Biochemist: The target is a Rieske domain-containing protein from Alphaproteobacteria: MTRLIDTAAVPDGEGRAVALDGIEPIAVFNVGGTFFVTQDTCSHAKASLTEGWLEGHEVCCPVHDGRFDLCSGKALCFPATDPIQTFTAQVQDGAVWADISTARPGRPAKD

The starting nanobody, numbered sequentially like the target, is: EVQLVESGGGLVQPGGSLRLSCAASGFTFSDYFMSWVRQAPGKGLEWIGRISPGGYTKYNPSLESLVTISRDNSKNTLYLQMNSLRAEDTATYYCARVKGLGGPPSLISNMDVWGQGTTVTVSS

A model of the two together, with the target as the first chain:
Amino acid sequence: MTRLIDTAAVPDGEGRAVALDGIEPIAVFNVGGTFFVTQDTCSHAKASLTEGWLEGHEVCCPVHDGRFDLCSGKALCFPATDPIQTFTAQVQDGAVWADISTARPGRPAKD
Amino acid sequence: EVQLVESGGGLVQPGGSLRLSCAASGFTFSDYFMSWVRQAPGKGLEWIGRISPGGYTKYNPSLESLVTISRDNSKNTLYLQMNSLRAEDTATYYCARVKGLGGPPSLISNMDVWGQGTTVTVSS
């Protein structure tokens, strides 16, 4: 379990990207007091999902308007067909935690 | 004090172009989604477009061919470029700060800080 971000840093209706060493950025969304953890990178284009918008439990990519279900990561409309990774969020000690061991590797640091 | 101040309005001939600026102060501008909204005389508010902290834009489809929104985070400034202006583009133009990621980009109720507006008149 990895501590991602304080719950107070992600108010209702907001999302925050969390940078962690060695992996691609992780997004944390707050929808009605429920926290969802996903990859931050849109699976169709290299855009940040926290730069898009929320509609219910769906996040919309800012570039191509692709929509993803926050619970399952399923792509909900064309042209997005590949799902995004999701991670089960746990709220403990005023923070959002998740097991991100399966998160995609980040690019190595540039020399 | 959180403040937005629009500038660059004035009289312009039909077919002309105009660039509006919005100077932000009292908050971390680079963290916020920003929007432009206009209000023609005697009309309601009309959303023009939104720009994310990283520069992704969404526009009102009816205005998309006429406007470009940009930002310079190092100068705490939001811009609206308007081209091919028509008499119907006469309005007061407002910049607004967007709260969070909530709802569609056109949702005005999530705009929590507004400037006083700058007036654009398109007339021969």
């Amino acid at each position: 379990m990895t501590r991602l971000i304080d719950t107070a840093a992600v108010p209702d209706g907001e999302g925050r990207a969390v940078a962690l060493d060695g992996i691609e950025p992780i997004a944390v969304f707050n929808v009605g007091g429920t926290f969802f953890v996903t990859q931050d990178t849109c699976s169709h284009a290299k855009a940040s999902l926290t730069e898009g918008w929320l509609e219910g439990h769906e996040v919309c990519c800012p570039v191509h308007d692709g929509r993803f279900d926050l619970c399952s990561g399923k792509a909900l409309c064309f042209p997005a067909t590949d799902p995004i990774q999701t991670f089960t969020a746990q709220v403990q000690d005023g923070a959002v935690w998740a097991d991100i061991s399966t998160a995609r590797p980040g690019r190595p640091a540039k020399d | 004090e959180v403040q937005l101040v629009e500038s660059g309005g004035g009289l312009v001939q039909p077919g002309g172009s105009l660039r509006l600026s919005c100077a932000a102060s009292g908050f971390t501008f680079s963290d916020y989604f920003m929007s432009w909204v206009r209000q023609a005389p005697g009309k309601g508010l009309e959303w023009i477009g939104r720009i994310s902290p990283g520069g992704y834009t969404k526009y009102n489809p009816s205005l998309e061919s006429l406007v470009t929104i940009s930002r310079d985070n190092s100068k705490n400034t939001l811009y609206l470029q308007m081209n091919s202006l028509r008499a119907e583009d006469t309005a007061t133009y407002y910049c607004a700060r967007v709260k969070g990621l909530g709802g569609p980009p056109s949702l005005i109720s999530n705009m929590d800080v507004w400037g006083q507006g700058t007036t654009v008149t398109v007339s021969s």

Structural biologist: Every structure and binding effect we discuss is a computational prediction, not a measurement.

Biochemist: How does the first candidate fare, with P105I in the binder's CDR3?

Structural biologist: It underperforms the starting design in silico. The proline rests against target W53, while the isoleucine candidate cannot be placed reliably on the target. Proline's rigid ring may help shape the loop, and it stays.

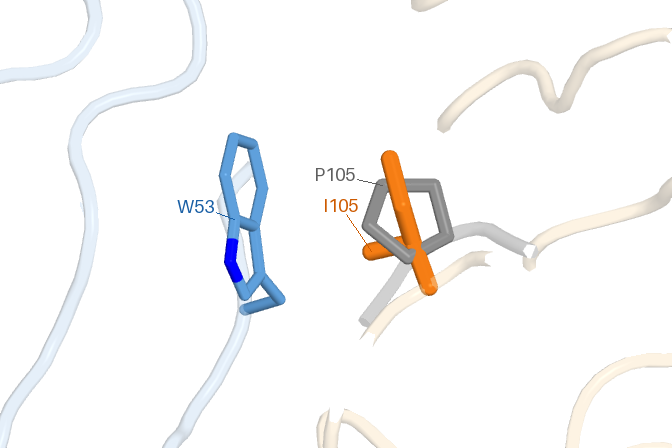
Binder P105I beside target W53, with the old side chain gray, the new one orange and target residues blue. Each close-up shows one of several predicted models, with close polar atoms joined by dashes; the text goes by what most predictions agree on, which may be fewer bonds.

Biochemist: What about G100A with P104S, both in CDR3?

Structural biologist: The calculation disfavors the pair. Binder G100 grazes target G13 and E14, and binder P104 lies against target E55. No dependable binding mode emerges once both are replaced. Altered backbone flexibility could be responsible, but neither replacement can be singled out.

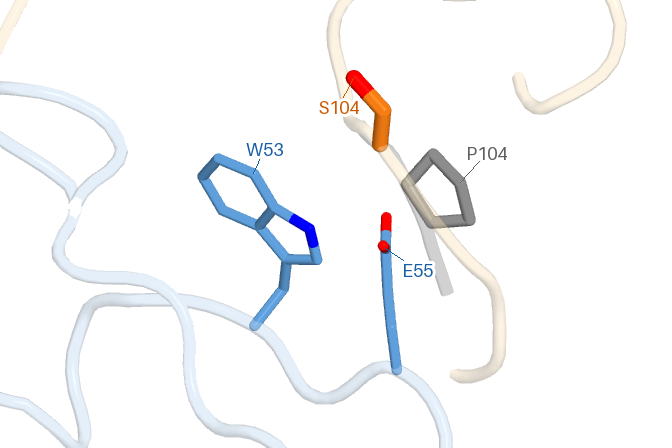
Binder P104S with target W53 and E55.

Biochemist: And G102L, in the same loop?

Structural biologist: That outperforms the starting design in silico and becomes the running best. Glycine hardly reaches target G13, whereas leucine settles against it, probably burying more surface. Binder R50 also gains a hydrogen bond to the backbone of target E51.

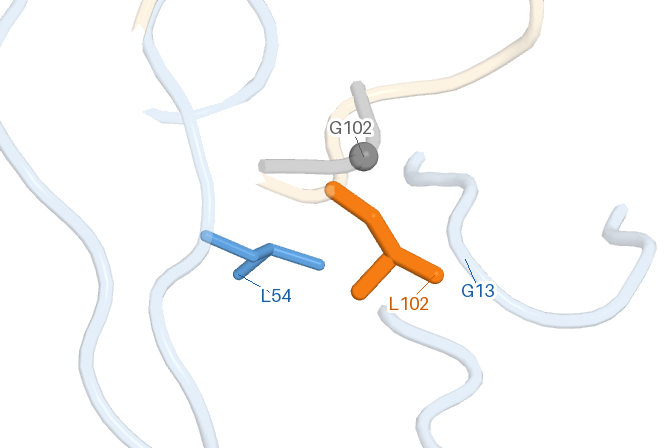
Binder G102L with target G13 and L54.

Biochemist: With L102 carried forward, what does Y56R in CDR2 do?

Structural biologist: It is strongly disfavored by the calculation. The tyrosine covers target A47, E51, P62 and V63, and with arginine the complex has no convincing arrangement. Apart from the glutamate, that patch is nonpolar, so it probably suits an aromatic ring better than a flexible, charged chain.

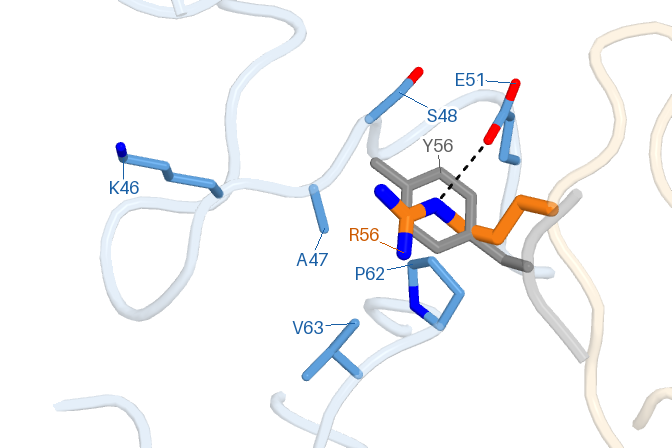
Binder Y56R with target A47, E51, P62 and V63.

Biochemist: Suppose Y56N is combined with L101D in CDR3.

Structural biologist: That candidate underperforms by a wide margin in silico, and its placement is uncertain. Binder L101 nestles among target E14, F29, T50, W53 and L54, with backbone hydrogen bonds to target G13 and L54. Burying aspartate there, near a glutamate, is probably costly, but the tyrosine ring is lost too, so the blame cannot be divided.

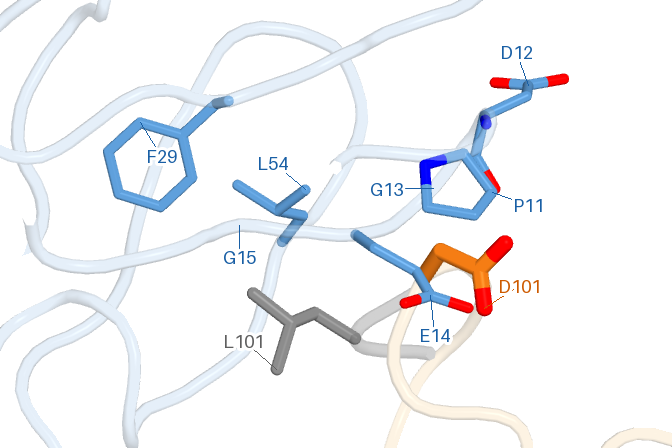
Binder L101D, laid onto the earlier design's pose, with target G13, E14, F29 and L54.

Biochemist: How does R50A in CDR2 compare with the running best?

Structural biologist: It is disfavored by the calculation. The arginine hydrogen-bonds to the backbone of target E51 and G52. Alanine's short side chain has no donor and makes no lasting contact. Binder L102 picks up a contact with target L54, apparently too little to compensate.

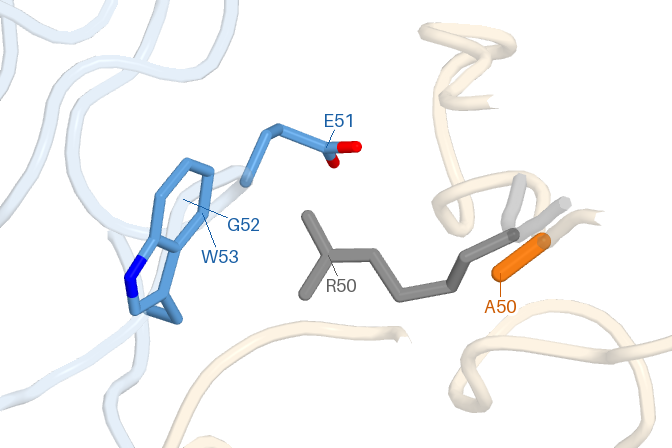
Binder R50A with target E51, G52 and W53.

Biochemist: What happens with S52N, also in CDR2?

Structural biologist: In silico it underperforms badly. The serine sits against target E51 and hydrogen-bonds to it, while the asparagine candidate finds no trustworthy fit. Asparagine can form hydrogen bonds too, so the position may depend on the size and reach of serine's hydroxyl.

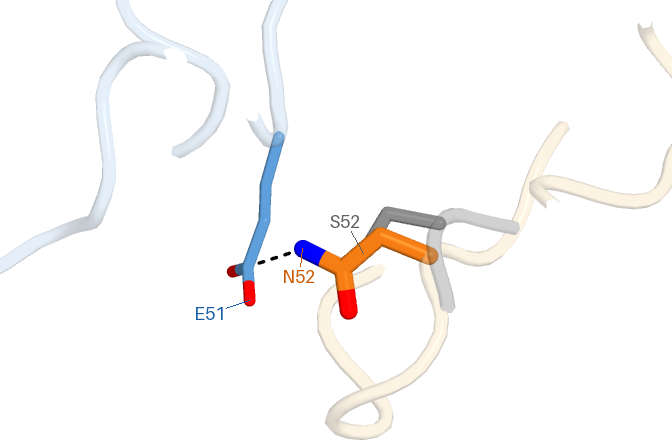
Binder S52N with target E51.

Biochemist: And F33S, over in CDR1?

Structural biologist: The calculation rates it about level, so the running best keeps phenylalanine. The ring leans on target E51, whereas serine has no persistent contact, and binder L102 gains one with target L54. Either the ring contributes little or that gain offsets its loss.

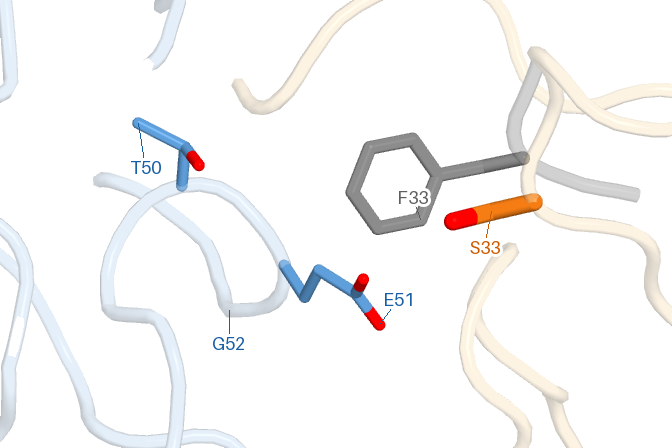
Binder F33S with target T50, E51 and G52.

Biochemist: Back in CDR2, what comes of Y56I?

Structural biologist: It underperforms the running best in silico. Isoleucine keeps the contact with target P62 but loses A47, E51 and V63. Being hydrophobic seems insufficient here, and the breadth of tyrosine's ring probably lets it span the patch.

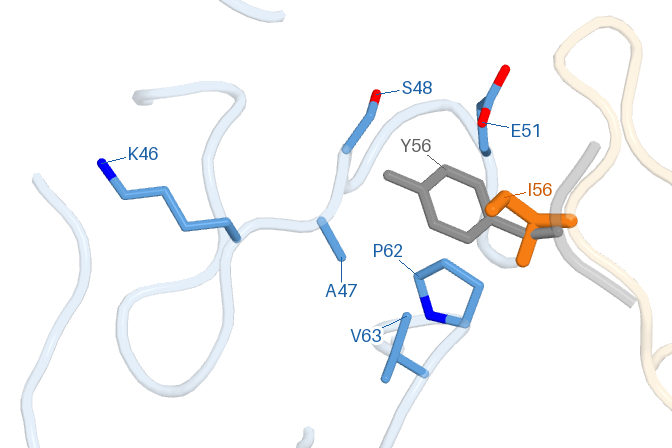
Binder Y56I with target A47, E51, P62 and V63.

Biochemist: How about G55V in CDR2 together with L101M in CDR3?

Structural biologist: The calculation favors this candidate, and both replacements enter the running best. Valine, like glycine, only brushes target E51. Methionine retains leucine's contacts and backbone hydrogen bonds and also reaches target G52. Its flexible, unbranched chain may fill the site better, though neither replacement is assessed alone.

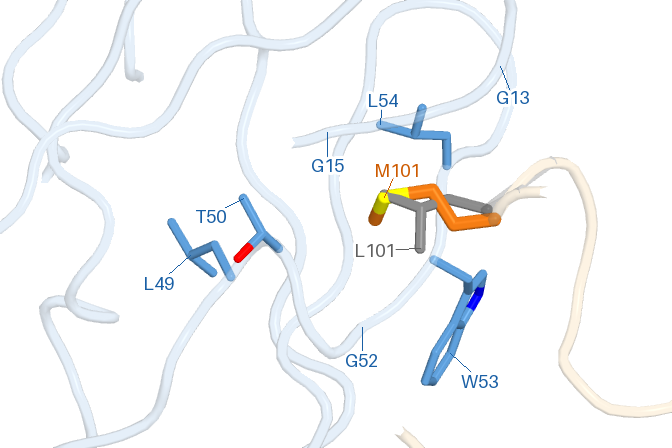
Binder L101M with target G13, T50, G52, W53 and L54.

Biochemist: On that background, what does R50Y do?

Structural biologist: It is heavily disfavored by the calculation, with no reliable docking. Tyrosine is large and polar, but its rigid ring and lone hydroxyl probably cannot reproduce arginine's hydrogen bonding to the backbone of target E51 and G52.

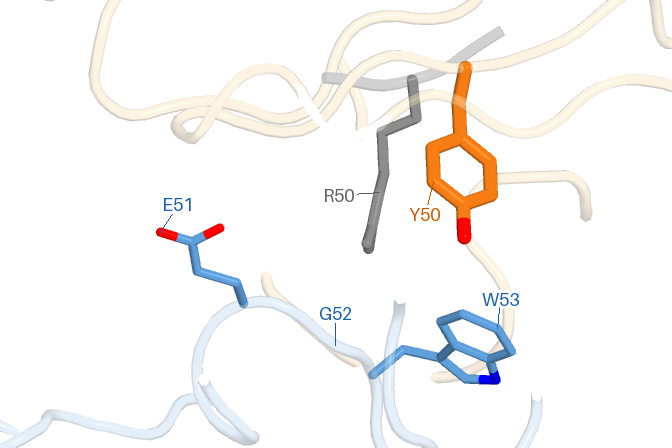
Binder R50Y with target E51, G52 and W53.

Biochemist: And S52M paired with P105A?

Structural biologist: The pair greatly underperforms in silico, leaving the binding mode unclear. It removes both the hydroxyl that bonds to target E51 and the proline ring that meets target W53. Earlier replacements suggest that both binder positions are sensitive, so either could contribute.

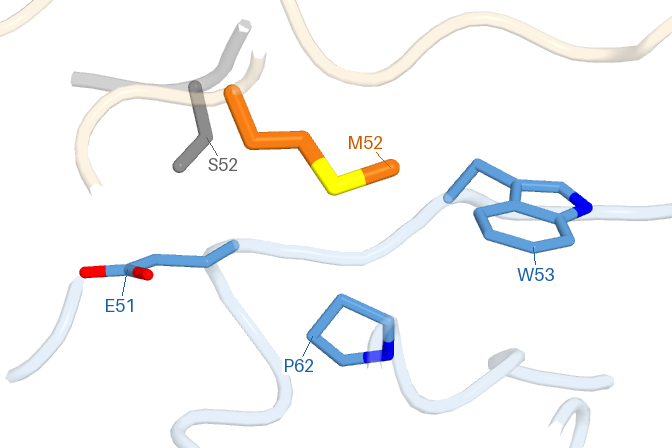
Binder S52M with target E51, W53 and P62.

Biochemist: What is the outcome for F33L?

Structural biologist: The calculation strongly disfavors it. Leucine only skims target E51, where phenylalanine lies against it. Yet serine gives up that contact with no clear penalty in an earlier background, so the contacts do not explain so large a drop.

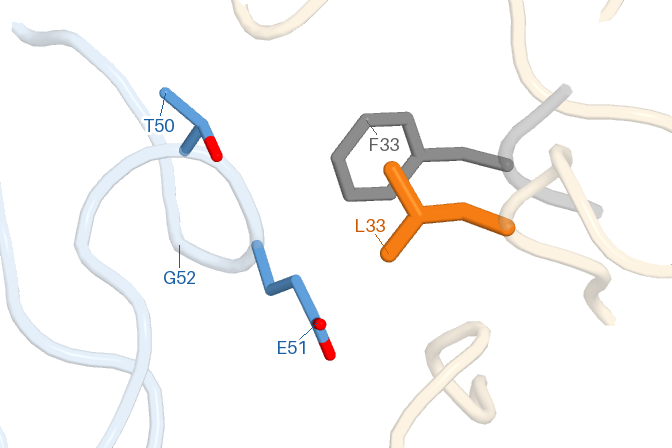
Binder F33L with target T50, E51 and G52.

Biochemist: What about L102R in CDR3?

Structural biologist: It roughly ties in silico, and leucine stays. In the running best, leucine touches target G13 and L54. Arginine keeps the former and trades the latter for a salt bridge with target D12. The charge pair may merely balance the lost nonpolar contact.

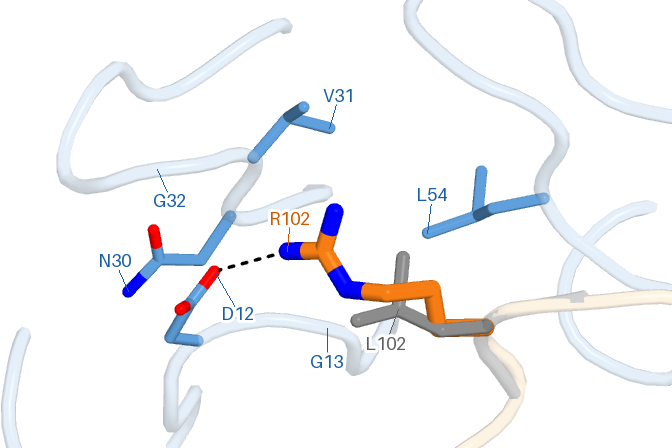
Binder L102R with target D12, G13 and L54.

Biochemist: How does Y56R fare now that the binder carries V55 and M101?

Structural biologist: It underperforms in silico again, though less severely. This time arginine is modelled against target P62 and V63, without tyrosine's contacts to target A47 and E51. As with isoleucine, incomplete coverage of the patch is a plausible cause.

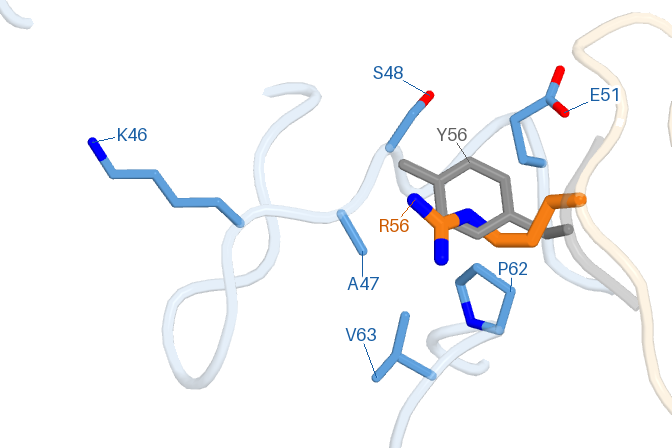
Binder Y56R with target A47, E51, P62 and V63.

Biochemist: What if R50Q and G54R are made together in CDR2?

Structural biologist: That candidate is sharply disfavored by the calculation. Binder R54 keeps glycine's backbone hydrogen bond to target E51, and adds salt bridges with target D40 and E51 and hydrogen bonds to target S48 and T50. Binder Q50, however, loses arginine's hold on the target backbone. That loss may dominate, or replacing glycine may carry its own cost. Extra contacts do not guarantee better predicted binding.

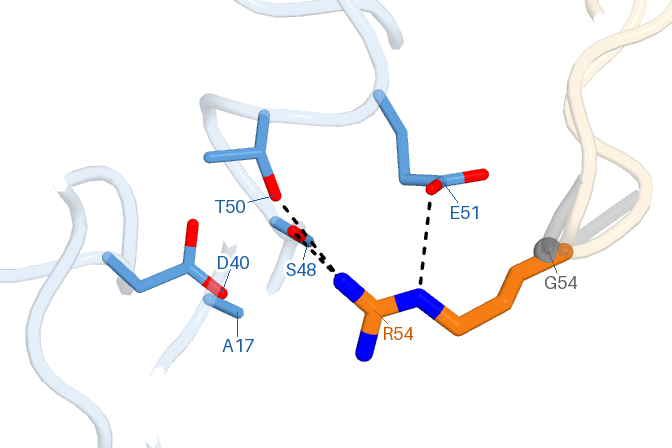
Binder G54R with target D40, S48, T50 and E51.

Biochemist: And S52G by itself?

Structural biologist: It underperforms the running best in silico. Glycine loses the hydrogen bond to target E51 and scarcely meets that residue. Since shrinking the side chain is disfavored as well as enlarging it, a small, well-placed hydroxyl appears to be what matters.

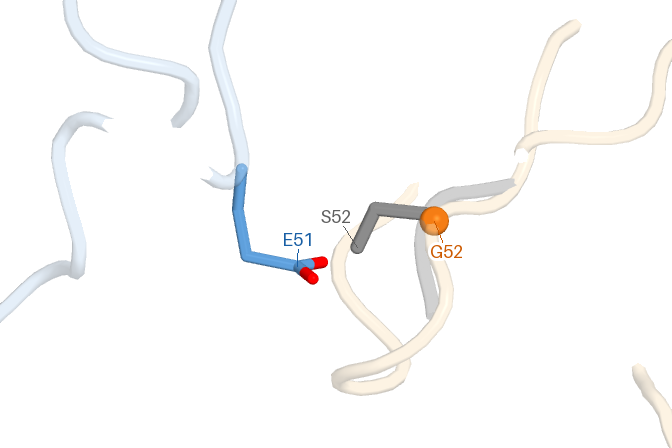
Binder S52G with target E51.

Biochemist: What does F33H do in CDR1?

Structural biologist: It is favored by the calculation and becomes the running best. Histidine preserves the ring contact with target E51 and adds a hydrogen bond to the backbone of target T50, although binder R50 loses its bond to the target E51 backbone. A flat ring with a polar nitrogen, which neither serine nor leucine offers, seems to suit this spot.

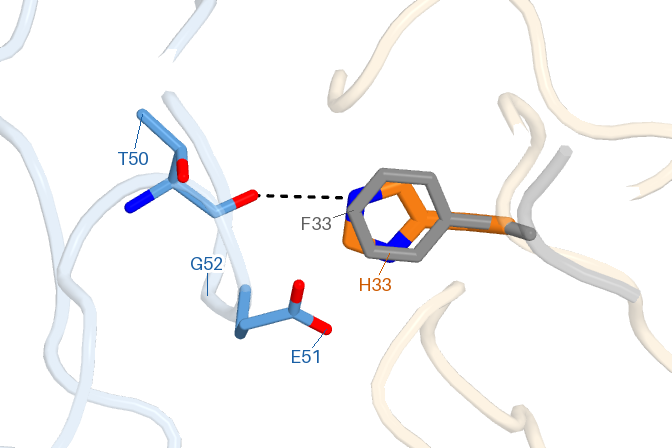
Binder F33H with target T50, E51 and G52.

Biochemist: Which design is best overall?

Structural biologist: The one carrying F33H, G55V, L101M and G102L. It far outperforms the starting design in silico, and its interface is predicted with moderate confidence. Its sequence is: EVQLVESGGGLVQPGGSLRLSCAASGFTFSDYHMSWVRQAPGKGLEWIGRISPGVYTKYNPSLESLVTISRDNSKNTLYLQMNSLRAEDTATYYCARVKGMLGPPSLISNMDVWGQGTTVTVSS

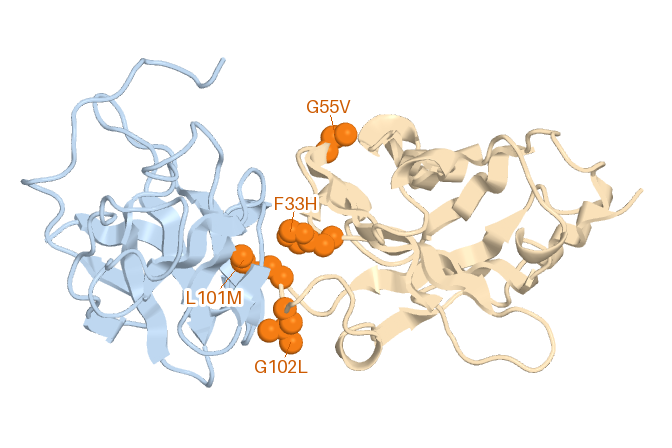
The whole final complex, with the target pale blue, the binder pale orange and side chains that differ from the start as orange spheres.

Biochemist: So what does this target want from a binder?

Structural biologist: The predictions favor surrounding target E51 with closely fitted groups from CDR1 and CDR2. On the binder, that means serine's small hydroxyl at 52, a backbone hydrogen bond from G54, and histidine at 33 and arginine at 50 to engage the neighboring target backbone. Tyrosine at 56 extends the cover to target A47, P62 and V63. Binder K58 forms a salt bridge with target D65, though no candidate tests it.

In CDR3, they favor a hydrophobic side chain at 101, methionine in the best design, with its backbone bonded to target G13 and L54. Binder position 102 does better with leucine than glycine and accepts arginine about equally. The prolines at 104 and 105 rest on target E55 and W53, with direct support for keeping 105.

The predictions argue against replacing binder R50, S52 or Y56 and against leucine at 33. Aspartate at 101 and arginine at 54 also call for caution, although each appears only alongside another replacement.